# Reshaping a nanobody against a ChsH2 OB-fold protein

The nanobody covered a patch of beta strands and adjoining loops, where charged side chains lay among hydrophobic ones and exposed backbone. This surface belonged to the target, a ChsH2 C-terminal OB-fold domain-containing protein.

Target sequence: MTTETESRPFNAASFYEFLKEGKFMGVRCRENGNVYAEARPIDPVSHSNDMEWHELSGRATLSTFTCISVAPASLEAKGYGRNNPYCTGIVTLEEGPRISARIAGVDASNPQNIRTGMALRLDLSEIDPEEPGLVFRPA

Starting nanobody (VHH): QLQLVESGGGLVQAGGSLRLSCTASGSANAMGWFRQGPGKEREFVASIQRYDGSTYYVDSVKGRFTISRDNAKNTLYLQMNSLKSEDTAVYYCAAEDYELYDPDVHWGKGTRVTVSS

Modelled complex:
């Protein structure tokens, strides 16, 4: 219900509640239209408190990346490591914000074939409530 | 570093028109205009968002000012019509890029607009 959504506090807990509901929510200042991927109660530019939850499209482009062959224990439990590297990077959302994310669905063993600027989409199926972090994959 | 250069300020008669320009050294997520009158705090005037082209205006200029941008030239415009003495101010171009947690806001040096009666 949109009214209930608008009453949630502008913080990380609400953001993850939305993700569990299948919604990728940022915040927007109603006065100037600025959009932020991190929930915040005050627009840092205008200092306005006239903020609203704003659903983000989940479309992005790959800005920078790195592929890693030495995985932390949590990712080793998912099979990443020397013979199955993973990629992480900065994505630029179509709304403007840049965010950190894991880049799934690319050939991490051949990083020369991964192109900055490639189209990405948010993959909500890989969101793990026990491991905070976003996953994007080729669109 | 993103750099912003304003132009187009000057002296204009009340009821007249003036067009401000701001050229940016690169692209930005949002661009806008602020103004600071004598003895006053800097205030928001207008903005335009890159992602959907939406525009926003402070109430005192709605219907009189029009913001636009030329993305190929990285240039922001403010068409000011039906100017009033209360519009007298230094007008600043602003541009925003966002990092994950730290928005980065860039300001021009400003261009002076004086509206005489």
């Amino acid at each position: 219900m949109t009214t209930e959504t608008e009453s949630r506090p502008f913080n990380a807990a609400s953001f993850y509640e939305f993700l569990k509901e299948g919604k990728f929510m940022g915040v927007r200042c109603r006065e100037n239209g600025n959009v932020y991927a991190e929930a915040r109660p005050i627009d840092p530019v205008s200092h306005s408190n006239d903020m609203e939850w704003h659903e983000l499209s989940g479309r992005a482009t790959l800005s920078t990346f790195t592929c890693i062959s030495v995985a932390p224990a949590s990712l080793e439990a998912k099979g990443y490591g020397r013979n199955n590297p993973y990629c992480t990077g900065i994505v630029t959302l179509e709304e403007g914000p840049r965010i950190s994310a894991r880049i799934a669905g690319v050939d991490a063993s051949n990083p020369q074939n991964i192109r900055t600027g490639m189209a990405l989409r948010l993959d909500l199926s890989e969101i793990d409530p026990e491991e905070p972090g976003l996953v994007f994959r080729p669109a | 570093q993103l750099q912003l250069v304003e132009s187009g300020g000057g002296l204009v008669q009340a009821g007249g028109s003036l067009r401000l320009s701001c050229t940016a050294s690169g692209s930005a997520n949002a661009m806008g205009w602020f103004r600071q009158g004598p003895g006053k705090e800097r205030e928001f005037v207008a903005s335009i968002q890159r992602y959907d082209g939406s525009t926003y205006y402070v109430d005192s200029v709605k219907g009189r000012f029009t913001i636009s941008r030329d993305n190929a030239k990285n240039t922001l415009y403010l068409q000011m019509n039906s100017l009033k003495s209360e519009d007298t101010a230094v007008y600043y171009c602003a541009a925003e890029d966002y990092e994950l947690y730290d928005p980065d806001v860039h300001w021009g040096k400003g261009t002076r607009v004086t509206v005489s009666s």

Nothing was measured: the structures came from a prediction model, and every effect on binding from its scoring of the interface. At each step, a script made one or more swaps in the parent, the best design so far. Numbering is sequential along each chain and follows no antibody scheme.

## Step 1: Y51I/Y101H

Y51I/Y101H was far less likely to bind than the starting design, by the model. Binder Y51 had rested against target V35 and E95, while binder Y101 touched target E38 and hydrogen-bonded through its backbone to R40. The variant could not be placed reliably, and neither swap could be blamed alone.

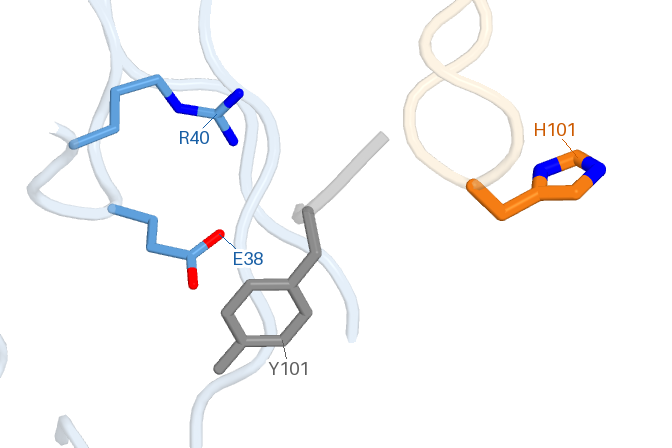
Y101H overlaid on the parent's pose, with the old side chain gray, the new one orange, and target E38 and R40 blue. Only one of the repeated predictions is pictured each time, with dashes for its possible hydrogen bonds; the text goes by what most predictions agree on, which may be fewer bonds.

## Step 2: Q49Y

Q49Y badly underperformed the parent in silico. The glutamine had lain against target G33, hydrogen-bonding to N34 and the backbone of N32. No dependable pose emerged with tyrosine, whose rigid ring probably could not reproduce those bonds.

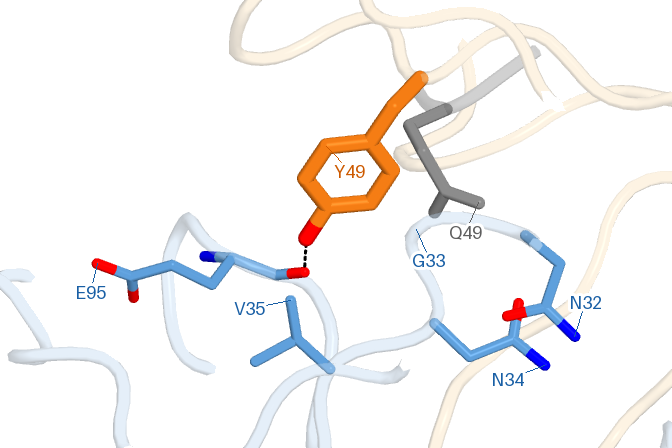
Q49Y with target N32, G33, N34, V35 and E95.

## Step 3: Y98D

By the score, Y98D was far inferior to the parent. The tyrosine had nestled against target Y36 and P97, two rings that suit an aromatic partner. Aspartate left the binding mode uncertain, plausibly because a short, charged side chain offered them little nonpolar surface.

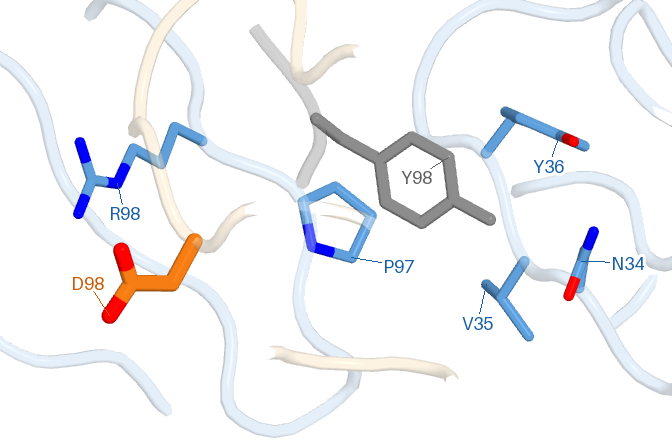
Y98D overlaid on the parent's pose, near target Y36, P97 and R98.

## Step 4: Q49T/V105I

The model rated Q49T/V105I much less likely to bind than the parent. Binder Q49 had bonded to target N32 and N34, whereas binder V105 only grazed target V45. Threonine may have been too short to replace glutamine, but with paired swaps and no trustworthy pose, that remained a guess.

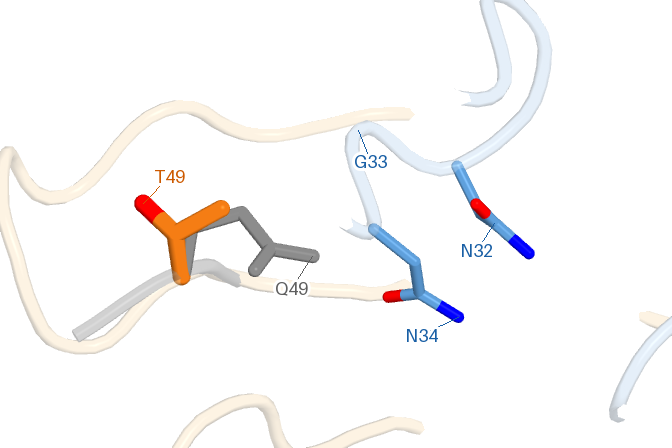
Q49T superimposed on the parent's pose, beside target N32, G33 and N34.

## Step 5: L100Y

L100Y performed about level with the parent in silico and was not kept. Leucine had touched target I99, and tyrosine lay against I90 instead. Target R98 gained a salt bridge with binder D97 and contact with binder Y98, while binder E96 lost touch with target V45. The site seemed to tolerate a ring, with gains and losses roughly cancelling.

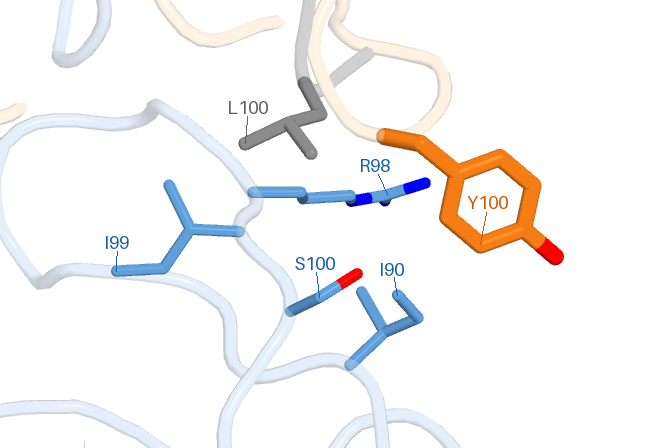
L100Y with target I90, R98, I99 and S100.

## Step 6: Y101N

Y101N was superior by the score and became the parent. Asparagine gave up tyrosine's contact with target E38 but kept the backbone hydrogen bond to R40, and binder P103 picked up target V45. A compact amide may have let this binder loop settle more comfortably against the polar target loop.

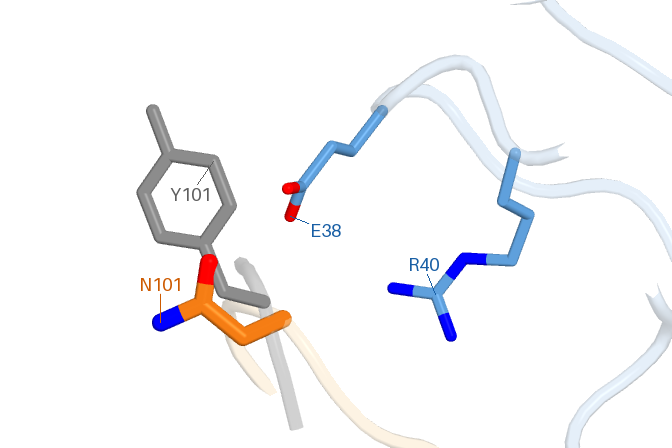
Y101N beside target E38 and R40.

## Step 7: Y51R

With Y51R, the design became far less likely to bind, by the model. The tyrosine had leaned on target V35 and E95. Although arginine could in principle pair with that glutamate, no reliable complex emerged, suggesting that ring packing mattered more than complementary charge.

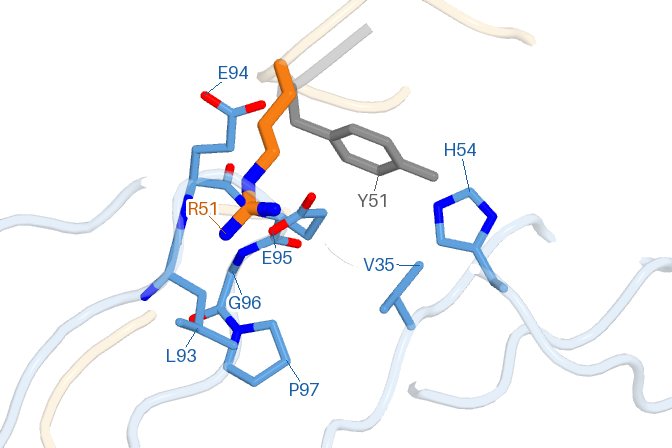
Y51R overlaid on the parent's pose, with target residues including V35, E94 and E95.

## Step 8: Y56S

Y56S underperformed the parent by a wide margin in silico. The tyrosine had spread across target E31, N32 and G33, where a loop entered a strand. Serine was probably too small to cover that stretch, and the nanobody's placement became uncertain.

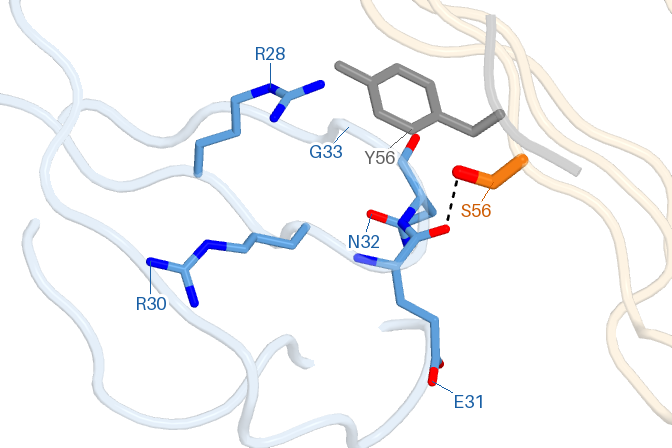
Y56S with target R28, R30, E31, N32 and G33.

## Step 9: T55I

T55I outperformed the parent in silico and was carried forward alongside Y101N. Neither threonine nor isoleucine touched the target consistently, so the contacts did not explain the gain. An indirect effect on neighbouring binder Y56 was one possibility.

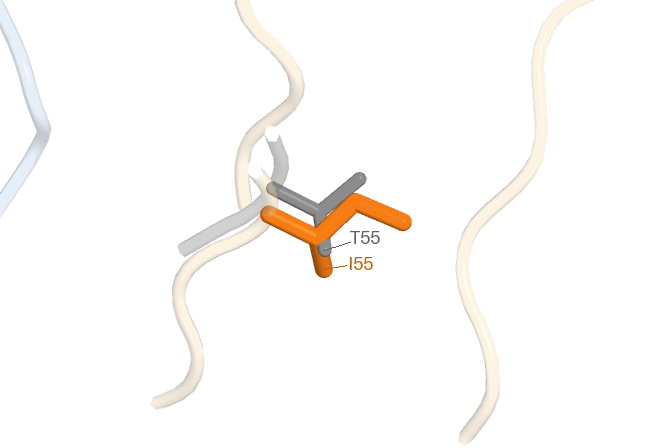
T55I, with no target residue near enough to be drawn.

## Step 10: Q49D/L100V

Q49D/L100V came out far inferior by the score. In the current parent, binder Q49 hydrogen-bonded to target N34 and the backbones of N32 and G33, and binder L100 shared a backbone-to-backbone hydrogen bond with target R98. The variant had no credible pose. Aspartate's shorter reach and lack of an amide donor offered one explanation, though the valine could also have contributed.

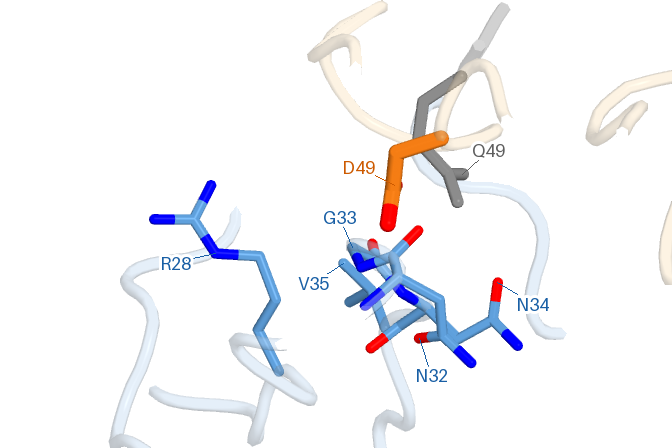
Q49D laid onto the parent's pose, near target N32, G33 and N34.

## Step 11: N101S

By the model, N101S made binding much less likely. In this parent, the asparagine lay against target Y36 and E38 and hydrogen-bonded to the backbone of A37. Serine made only a backbone hydrogen bond to target R40. Binder L100 gained contact with target I99, but binder P103 lost target V45. Smaller size alone therefore seemed not to account for asparagine's advantage over tyrosine.

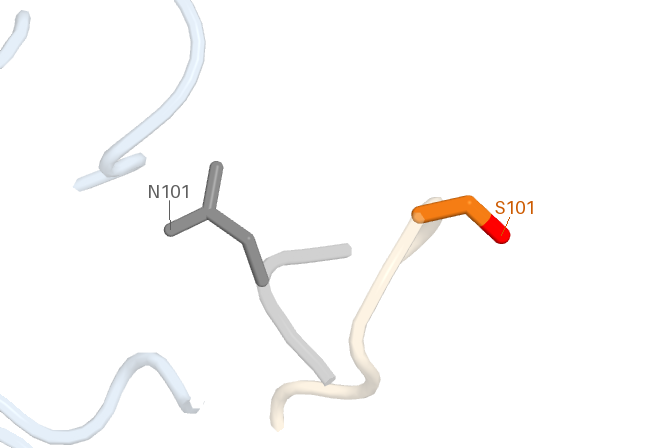
N101S with the parent laid onto the new pose and no target residue close enough to draw.

## Step 12: N29G/D102K

N29G/D102K heavily underperformed the parent in silico. Binder N29 had only brushed target G96, but binder D102 had formed a salt bridge with target R40. The variant could not be positioned with confidence. Repulsion between lysine and arginine was a likely cause, although the glycine's effect was not separated out.

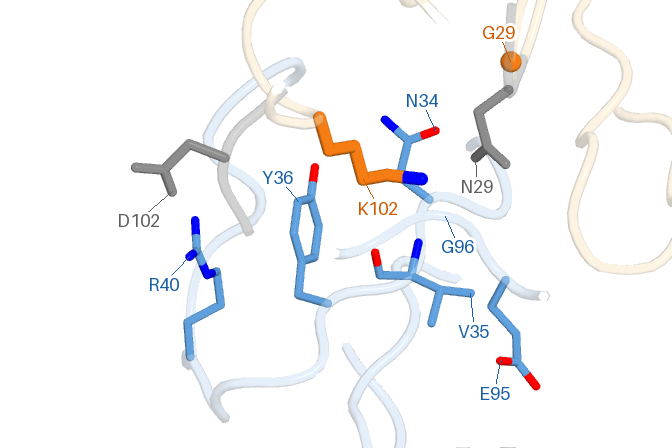
D102K and N29G overlaid on the parent's pose, with target residues including Y36, R40 and G96.

## Step 13: L100M/N101W

The score put L100M/N101W far below the parent. Methionine touched target I90 but lacked leucine's backbone bond to R98. Tryptophan lay against target A37, E38 and I99 and bonded through its backbone to R40, giving up asparagine's Y36 contact and A37 hydrogen bond.

Elsewhere, binder N29 and E96 gained hydrogen bonds to the target's G96 backbone and Y36, respectively, and binder F34 replaced P103 against target V45. The new contacts apparently did not make up for the lost ones, though neither swap was tested alone.

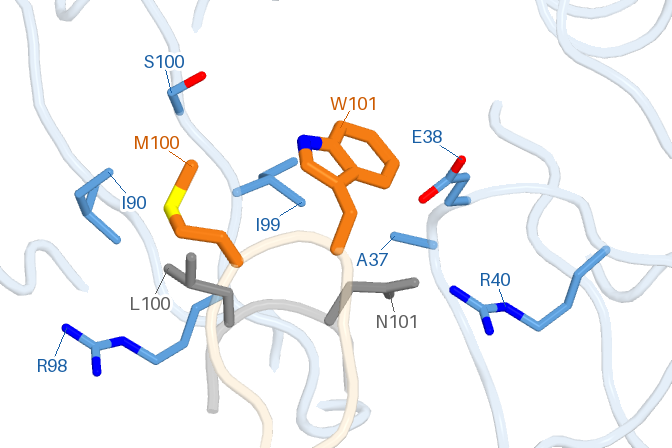
N101W and L100M with target A37, E38, R40, I90, R98 and I99.

## Step 14: E96L/L100F

E96L/L100F was more likely to bind, by the model, and both swaps joined the parent. Binder E96 had hydrogen-bonded to target N34 and touched V45, whereas leucine simply rested against N34. Binder F100 kept the backbone bond to target R98 and added packing against I90 and R98. Binder Y51 and N101 also gained hydrogen bonds to the backbones of target G33 and E38, respectively. Removing a charge from the interface, adding a ring against nonpolar surface, or both could have helped.

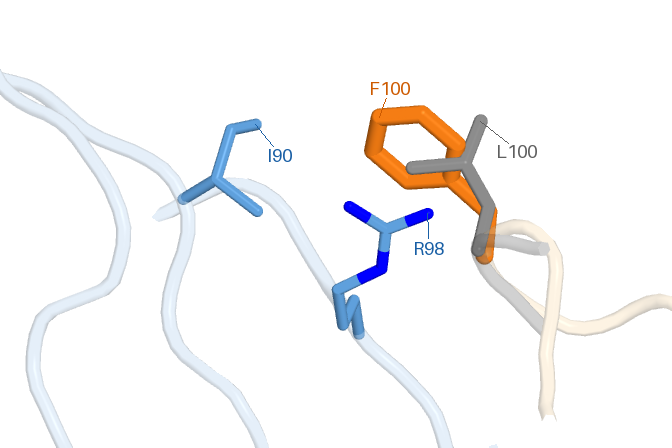
L100F beside target I90 and R98.

## Step 15: Y51Q/V105L

Y51Q/V105L proved greatly inferior by the score. Binder Y51 had contacted target V35 and E95 and bonded to the G33 backbone, while binder V105 now sat against target V45. No reliable pose remained. Losing the ring was a plausible cause, consistent with the other swaps at binder position 51, but the leucine's share was unknown.

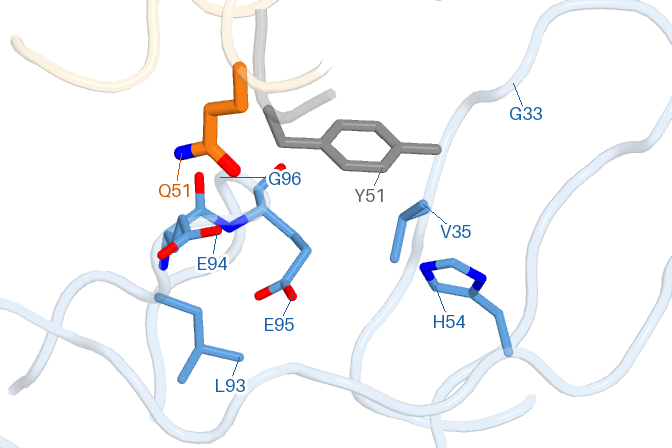
Y51Q superimposed on the parent's pose, near target G33, V35 and E95.

## What the predictions favored

The best design came from step 14 and carried T55I/E96L/L100F/Y101N. It far outperformed the start in silico, although its predicted interface was only moderately confident.

Final sequence: QLQLVESGGGLVQAGGSLRLSCTASGSANAMGWFRQGPGKEREFVASIQRYDGSIYYVDSVKGRFTISRDNAKNTLYLQMNSLKSEDTAVYYCAALDYEFNDPDVHWGKGTRVTVSS

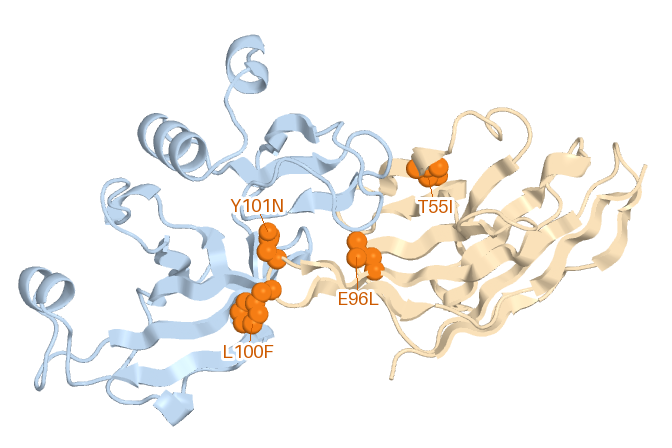
The whole final complex, with the target pale blue, the binder pale orange, and side chains that differ from the start as orange spheres.

Around target residues 30 to 35, the predictions favored a hydrogen-bonding glutamine at binder position 49 and tyrosines at 51 and 56. Binder F44 and S47 also engaged target N32 but were never varied.

In the binder's long loop, they favored an aromatic Y98 against target Y36 and P97, and a compact amide at 101 bonding to the backbone of target A37 and E38. Hydrophobic binder L96 and F100 were favored as a pair. Acidic binder D102 faced target R40, and binder P103 and V105 covered target V45. Binder I55 helped without any steady contact.

The predictions argued against replacing binder Q49, trading the tyrosines at 51, 56 or 98 for small or charged residues, and shrinking N101 to serine. From paired swaps only, they also cautioned against tryptophan at binder position 101 and a positive charge at 102.